Biochemist: The target is a bacterial flavin reductase-like domain-containing protein, possibly just one domain of it, and the binder is a nanobody.

Target sequence: MDGEIQAARREVSQPQQMPQLPGSPKELEGVEQALLALSYGVHVIGSRSSDGTLNAMLADWVMQVSFKPRLIAVAIENDARTLRFIRETNAFTVNLLHEKDGPEIARKVVMPSEGSKVRGRSEEAAAKVIDKLAEIPYGLHKSGCPVLDKGLGWIACQAEQFFPAGDHTIVVGRCVEGERLRPGEMLIERDLGWEYGG

Starting nanobody: QVQLVESGGGLVQAGGSLRLSCTASGRITSRSLMAWFRQAPGKEREFLATVFLGGGTTYYMDSVKGRFTISRDKGKNTVYLQMDSLKPEDTAVYYCTAQPIFGQGTEYWGQGTQVTVSS

Computed backbone of the complex, before any changes:
């Protein structure tokens, strides 16, 4: 009556040897397709360098990881400016995009339509930096990090730990202040009509 | 590494059409977008249109909406910019770009292709 259960119990009885190397190309295609099914909210990570330069980064790999204390985790590419800024100041904001105006905000963070001038920099330096906040109204949290004027809400975080994770670093931040700005739902990737996968 | 190569530029009379192509060498994932910019002599580089490679969603600037169409070849690393009803003001070097949607990955740019629209 429980034939499938008998087979499962036998697999649990032995310790595993060292992990296998990556699988065949076909097995890795299956992993990629499964990863594409993960659902994510859409966030803007605000940060500030030690010299006062601001940055914004669109992020989907954000999750709460603790209640006591309240901790949030963000996976950030190892060579990202946002990661460098967070390491310098130990501060960042998580701005939750709203379902209604979030798509336009996301586009403006990813692909600003105006020139790539850097505020307060020399003209030679301005050619190399895109101001991710140029078209997006924001204020400053007392940490100096940008908080978007619009959105579902925001959380100000103090970075506590950094964990290497392949080509990313997981930043774990203590949630120290925040606000739900308006009613409604968070923007999720599926609502954008964008397909997101790894 | 990803390299982008634009083609299809040239000289065209006002009112005419051109189709630009951009082919990426290397891997570009469905978590990326590709976009077209242009830069006219003495002017700043201007965003025109983008396509999100996962679902194919597009966005256009008002200056080209209705005249330009961005598209991609399903299953290939190629995007197109179909340019109709061309005006002398459309004269510029046209650039293709590719970048990830999330995070802060590498932004790739092509060398550009010249489009000249004569009266």
């Amino acid at each position: 009556m429980d034939g499938e259960i008998q087979a499962a119990r036998r697999e649990v009885s032995q310790p595993q040897q060292m992990p296998q190397l990556p699988g065949s190309p076909k097995e890795l295609e299956g992993v990629e397709q499964a990863l594409l099914a993960l659902s994510y909210g859409v966030h803007v990570i605000g940060s500030r360098s030690s010299d006062g330069t601001l940055n914004a980064m669109l992020a989907d790999w954000v999750m709460q990881v603790s209640f006591k204390p309240r901790l949030i985790a963000v996976a950030i590419e190892n060579d990202a400016r946002t990661l460098r800024f967070i390491r310098e100041t130990n501060a960042f904001t998580v701005n939750l995009l709203h379902e209604k105006d979030g798509p336009e905000i996301a586009r403006k963070v990813v692909m600003p339509s105006e020139g790539s001038k850097v505020r307060g920099r020399s003209e030679e330096a301005a050619a190399k930096v895109i101001d991710k906040l140029a078209e997006i109204p924001y204020g400053l949290h007392k940490s100096g990090c940008p908080v978007l004027d619009k959105g579902l809400g925001w959380i100000a975080c103090q970075a506590e730990q950094f964990f290497p994770a392949g080509d990313h670093t997981i930043v774990v931040g203590r949630c120290v202040e925040g606000e739900r700005l308006r009613p409604g739902e968070m923007l999720i990737e599926r609502d954008l009509g964008w397909e997101y996968g790894g | 590494q990803v390299q982008l190569v634009e083609s299809g530029g040239g000289l065209v009379q006002a009112g005419g059409s051109l189709r630009l192509s951009c082919t990426a060498s290397g891997r570009i994932t469905s978590r990326s977008l590709m976009a077209w910019f242009r830069q006219a002599p003495g002017k700043e580089r201007e965003f025109l249109a983008t396509v999100f490679l996962g679902g194919g969603t597009t966005y256009y600037m008002d200056s080209v909406k209705g005249r330009f169409t961005i598209s991609r070849d399903k299953g290939k690393n190629t995007v197109y910019l179909q340019m109709d009803s061309l005006k002398p003001e459309d004269t510029a070097v046209y650039y293709c770009t590719a970048q990830p949607i999330f995070g802060q990955g590498t932004e790739y740019w092509g060398q550009g292709t010249q489009v000249t629209v004569s009266s």

What is the site like?

Structural biologist: Every structure and outcome here is computed, and none rests on a binding measurement. Numbering runs sequentially along each chain, with no antibody scheme. The target offers strands carrying Leu58 and Glu77, acidic Asp60 nearby, and loops bearing hydrophobic Met111 and Trp194. The nanobody's CDR3 reaches the strands, CDR2 meets target Trp194, and framework residues cover target Met111.

Biochemist: What does G103N in CDR3 do?

Structural biologist: It comes out ahead in the prediction and is carried forward. Binder Gly103 makes a main-chain hydrogen bond with target Leu58. Asparagine keeps it, adds another with target Glu77, hydrogen-bonds to the side chain and backbone of target Asp60, and rests against target Ala59 and Trp61. Some contacts elsewhere go, but the small amide seems to satisfy polar groups that glycine leaves unused.

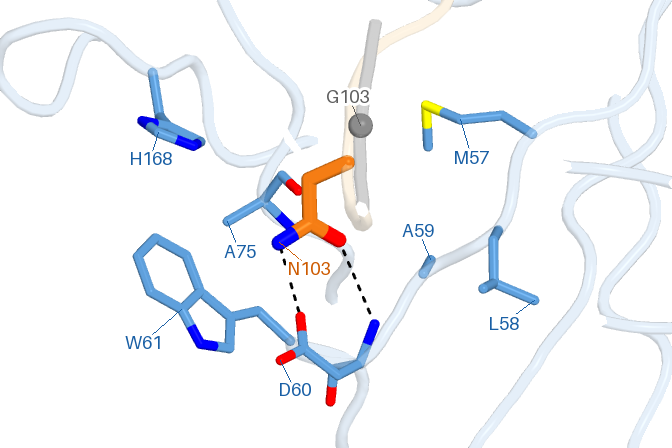
G103N is shown near target Leu58, Asp60 and Trp61, with the old residue gray, the new side chain orange and target residues blue. The close-ups each come from a single predicted structure, whose polar contacts are dashed; a bond that most other predictions lack is treated as absent in the text.

Biochemist: And next door, F102H?

Structural biologist: It falls far behind the best design so far. Binder Phe102 lies against target Leu58, Ala59, Asp60 and Glu189, whereas histidine yields no reliable placement of the nanobody. A smaller, more polar ring may fill that space poorly, though there are no new contacts to judge by.

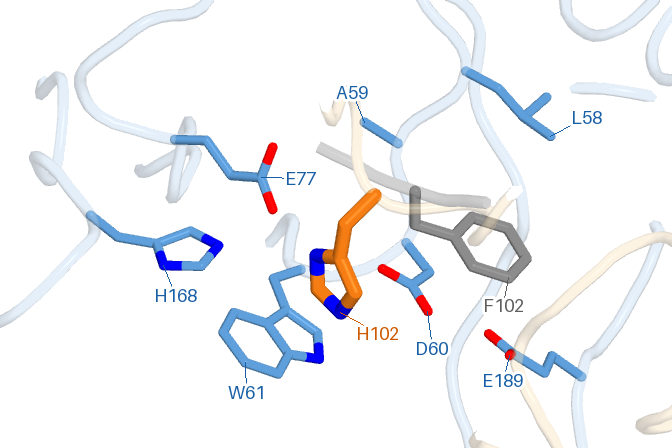
F102H is shown among target Leu58, Ala59, Asp60 and Glu189.

Biochemist: How about T97S, at the base of CDR3?

Structural biologist: Predicted binding is about the same, so threonine stays. Neither residue touches the target consistently, which may be why removing a methyl group matters little, despite some reshuffled contacts elsewhere.

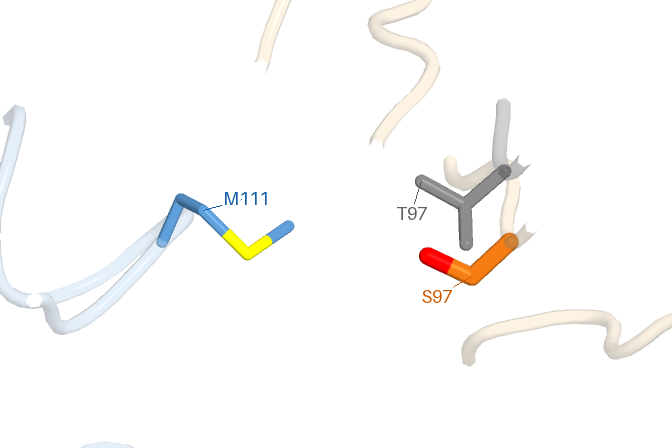
T97S is shown with target Met111.

Biochemist: What happens with G54Y in CDR2?

Structural biologist: It is predicted to diminish binding. Binder Gly54 makes a backbone hydrogen bond with target Trp194. Tyrosine reaches target Leu36 and Glu195, but that bond disappears, as does the one from binder Gly55. Glycine probably permits a loop shape that brings the backbones together.

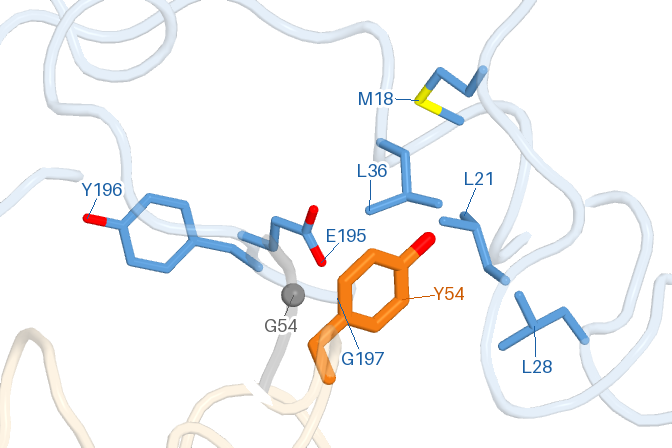
G54Y is shown near target Leu36, Glu195 and Tyr196.

Biochemist: How does F102W fare?

Structural biologist: It comes out roughly level, and phenylalanine is retained. Tryptophan preserves the old ring's contacts, extends to target Val42, Leu192 and Glu195, and hydrogen-bonds to target Glu189 and Glu195. However, binder Asn103 loses its bond to the backbone of target Asp60, and binder Ala35 leaves target Met111. The gains and losses may cancel.

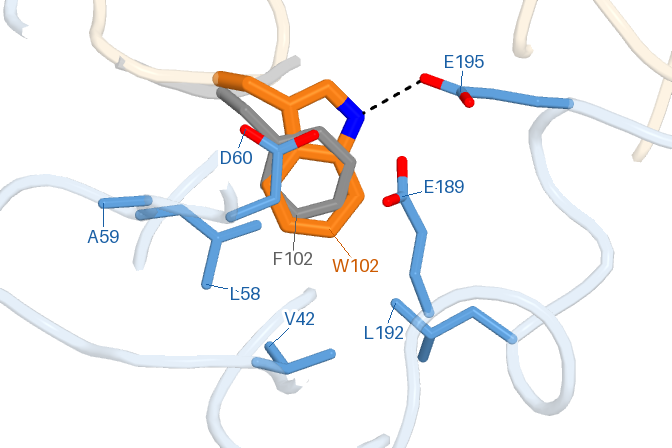
F102W is shown with target Val42, Glu189, Leu192 and Glu195.

Biochemist: And F102L?

Structural biologist: That one comes out far behind in the prediction. Leucine still touches target Leu58, Ala59 and Asp60 but misses Glu189, and framework contacts with target Met111 and Ser113 drop away. Taken with histidine and tryptophan, this suggests a need for a large, mostly nonpolar aromatic ring.

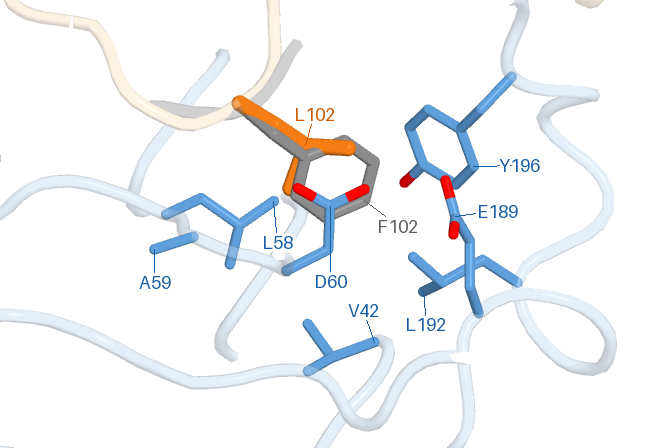
F102L is shown beside target Leu58, Ala59, Asp60 and Glu189.

Biochemist: Back in CDR2, what about G54F?

Structural biologist: The prediction puts it behind. Phenylalanine leans on target Glu195 but gives up glycine's backbone bond to target Trp194. Both aromatic replacements lose that bond, so tyrosine's hydroxyl is unlikely to be the trouble.

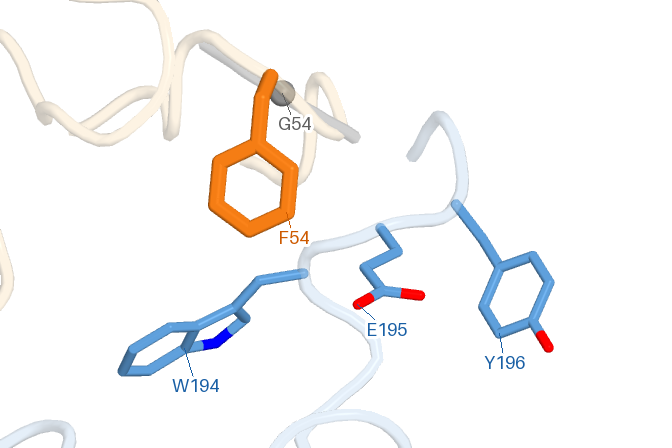
G54F is shown alongside target Trp194, Glu195 and Tyr196.

Biochemist: What does the round with N103Y show?

Structural biologist: A large drop in predicted binding. Binder Asn103 has hydrogen bonds to target Leu58, Asp60 and Glu77, while the tyrosine variant settles into no trustworthy arrangement. The ring may simply be too bulky here.

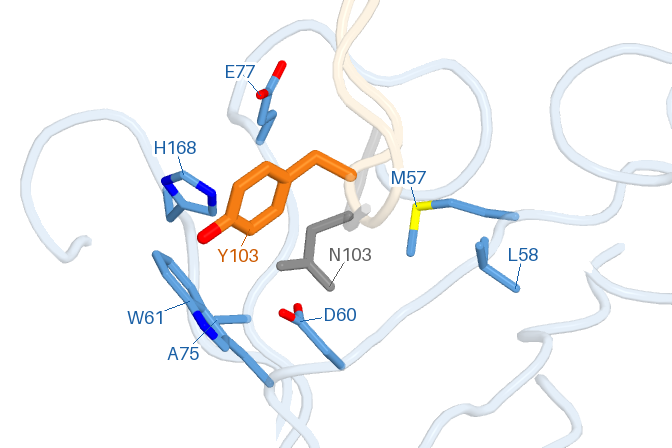
N103Y, laid onto the earlier design's pose, is shown among target Leu58, Asp60, Trp61 and Glu77.

Biochemist: And a smaller polar residue, N103T?

Structural biologist: It too lands far behind. Of asparagine's contacts, threonine keeps only the main-chain bond to target Leu58. Being small and polar is apparently insufficient: the amide's reach and geometry seem to be what suits target Asp60. The best design so far still carries only G103N.

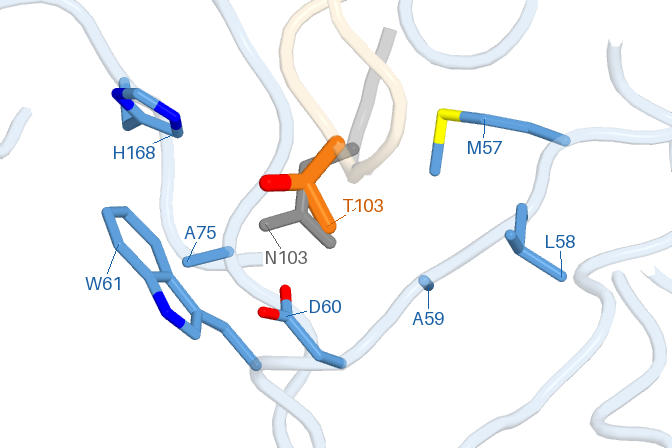
N103T is shown near target Leu58, Ala59, Asp60 and Trp61.

Biochemist: Further along CDR3, what does E107Q do?

Structural biologist: It is predicted to boost binding, and it joins G103N. Binder Glu107 rests on target Ile130, whereas glutamine only grazes target Pro112 and Ser113. Binder Ala35 and Phe37 shift from target Met111 to Pro112, with Phe37 also meeting target Ser113. Removing the charge may let the framework settle differently, but glutamine's own contacts don't explain the gain.

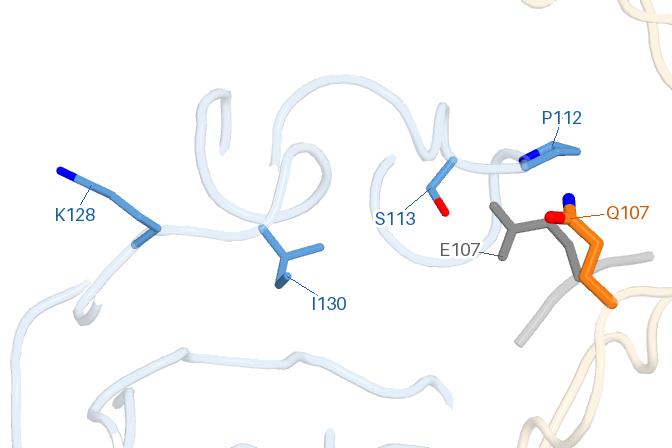
E107Q is shown with target Pro112, Ser113, Lys128 and Ile130.

Biochemist: How does F52E in CDR2 compare with that design?

Structural biologist: It is predicted to diminish binding sharply. Binder Phe52 nestles against target Val110, Met111 and Trp194, and glutamate retains only Trp194. Binder Leu33 picks up the abandoned residues, but a carboxylate is probably costly to strip of water on so hydrophobic a patch.

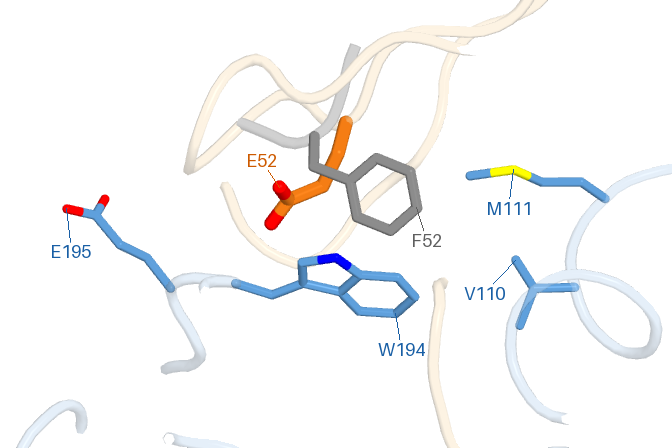
F52E is shown beside target Val110, Met111 and Trp194.

Biochemist: What about G105L in CDR3?

Structural biologist: It comes out far behind. The backbone of binder Gly105 hydrogen-bonds to target Glu77, which leucine merely brushes, and neighbouring binder Thr106 loses its backbone bond to target Asp79. A bulky side chain likely disturbs the loop's close approach.

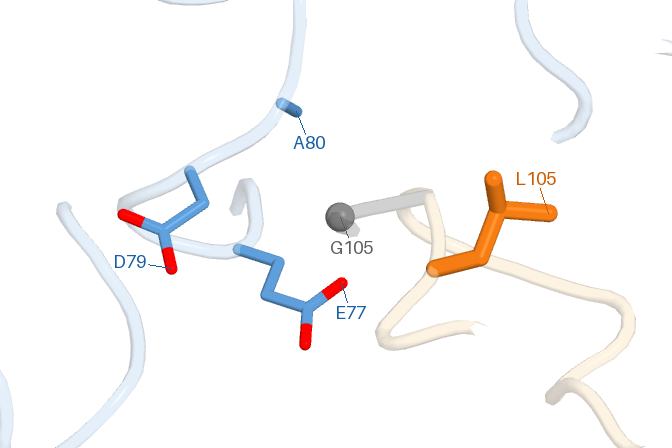
G105L is shown near target Glu77, Asp79 and Ala80.

Biochemist: And T57D in CDR2?

Structural biologist: Predicted binding diminishes. Binder Thr57 hydrogen-bonds to the backbone of target Gly193 and sits against target Trp194, while aspartate makes only glancing contact with target Leu192 and Trp194. It lacks threonine's hydroxyl donor and methyl group, which could account for the decline.

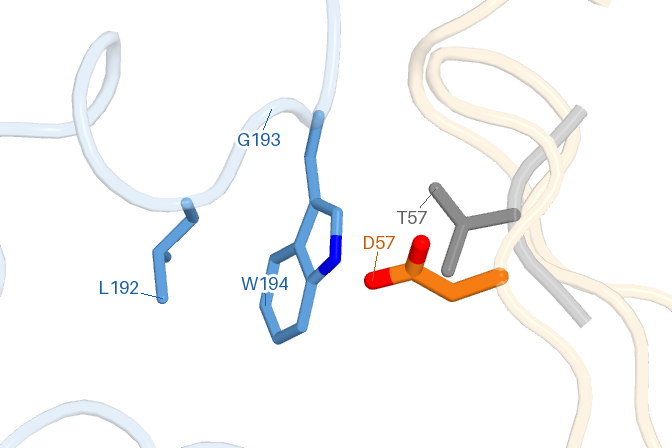
T57D is shown with target Leu192, Gly193 and Trp194.

Biochemist: Where does Q99I in CDR3 land?

Structural biologist: Behind the best design so far. Binder Gln99 hydrogen-bonds to the backbone of target Val110. Isoleucine touches the same residue, but its side chain cannot make that bond, and binder Thr106 also lets go of target Asp79. Nonpolar contact seems a poor substitute here.

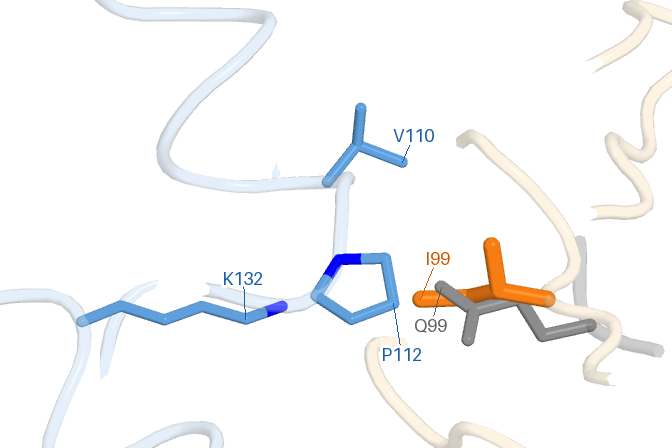
Q99I is shown near target Val110, Pro112 and Lys132.

Biochemist: What does Q104D do in the same loop?

Structural biologist: It comes out ahead in the prediction and is kept. Binder Gln104 hydrogen-bonds to target Lys132. Aspartate instead lies against target Glu77, a pairing of like charges that would normally be unfavorable. Meanwhile binder Arg27 in CDR1 gains salt bridges to target Glu77 and Asp79, although binder Thr57 loses its contacts with target Gly193 and Trp194. The benefit may therefore be indirect, through the arginine.

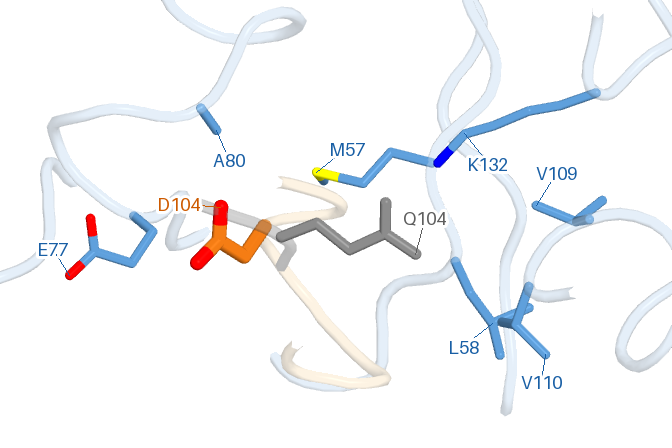
Q104D is shown among target Met57, Glu77, Ala80 and Lys132.

Biochemist: And F52I on that background?

Structural biologist: It is predicted to diminish binding, so phenylalanine remains. Isoleucine holds on to target Met111 and Trp194 but not Val110, and binder Gly55 loses its backbone bond to target Trp194. Hydrophobicity alone seems insufficient without the ring's breadth to span the patch.

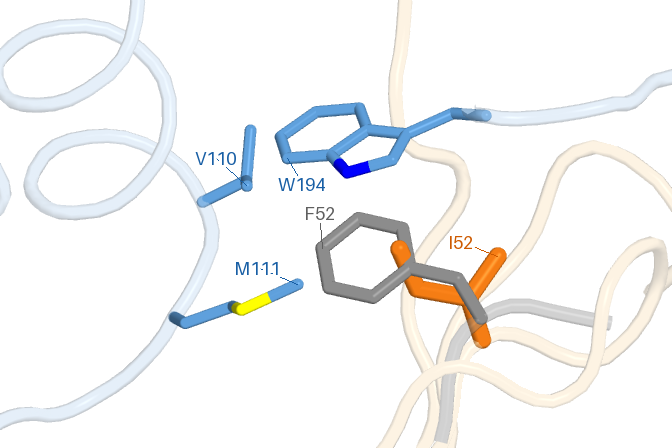
F52I is shown against target Val110, Met111 and Trp194.

Biochemist: Which design is best overall?

Structural biologist: The one carrying G103N/Q104D/E107Q. It comes out far ahead of the starting nanobody in the prediction, with moderate confidence in the modelled interface.

Final sequence: QVQLVESGGGLVQAGGSLRLSCTASGRITSRSLMAWFRQAPGKEREFLATVFLGGGTTYYMDSVKGRFTISRDKGKNTVYLQMDSLKPEDTAVYYCTAQPIFNDGTQYWGQGTQVTVSS

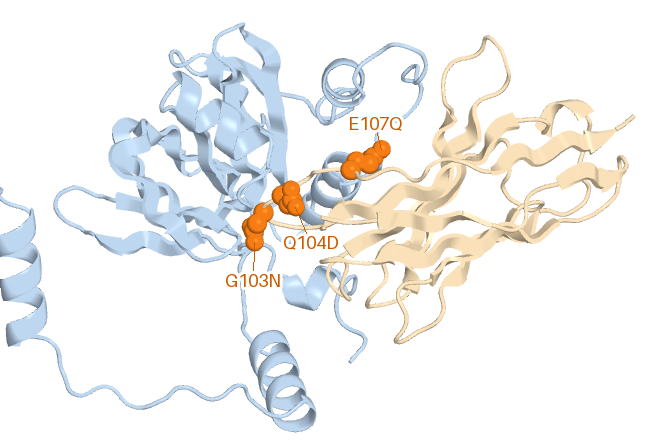
The whole final complex is shown with the target pale blue, the binder pale orange and the side chains changed by G103N/Q104D/E107Q as orange spheres.

Biochemist: So what does this target want from a binder?

Structural biologist: The predictions favor a CDR3 fitted closely to target Leu58 through Trp61, with a large aromatic, phenylalanine or tryptophan, at binder position 102 and asparagine at 103 to hydrogen-bond with target Asp60. They also favor binder Phe52 spanning target Val110, Met111 and Trp194, and binder Gln99 bonding to the target backbone. Binder Arg27 and Arg31 meet the site's acidic residues in the model, though no edit tests them. Aspartate at binder position 104 and glutamine at 107 are preferred, perhaps for their effects on contacts elsewhere.

On the binder, the predictions argue against bulky replacements for Gly54 and Gly105, acidic residues at 52 and 57, aliphatic substitutes at 52, 99 and 102, histidine at 102, and threonine or tyrosine at 103. Across this site, they tend to favor preserving hydrogen bonds to the target's backbone over adding side-chain bulk.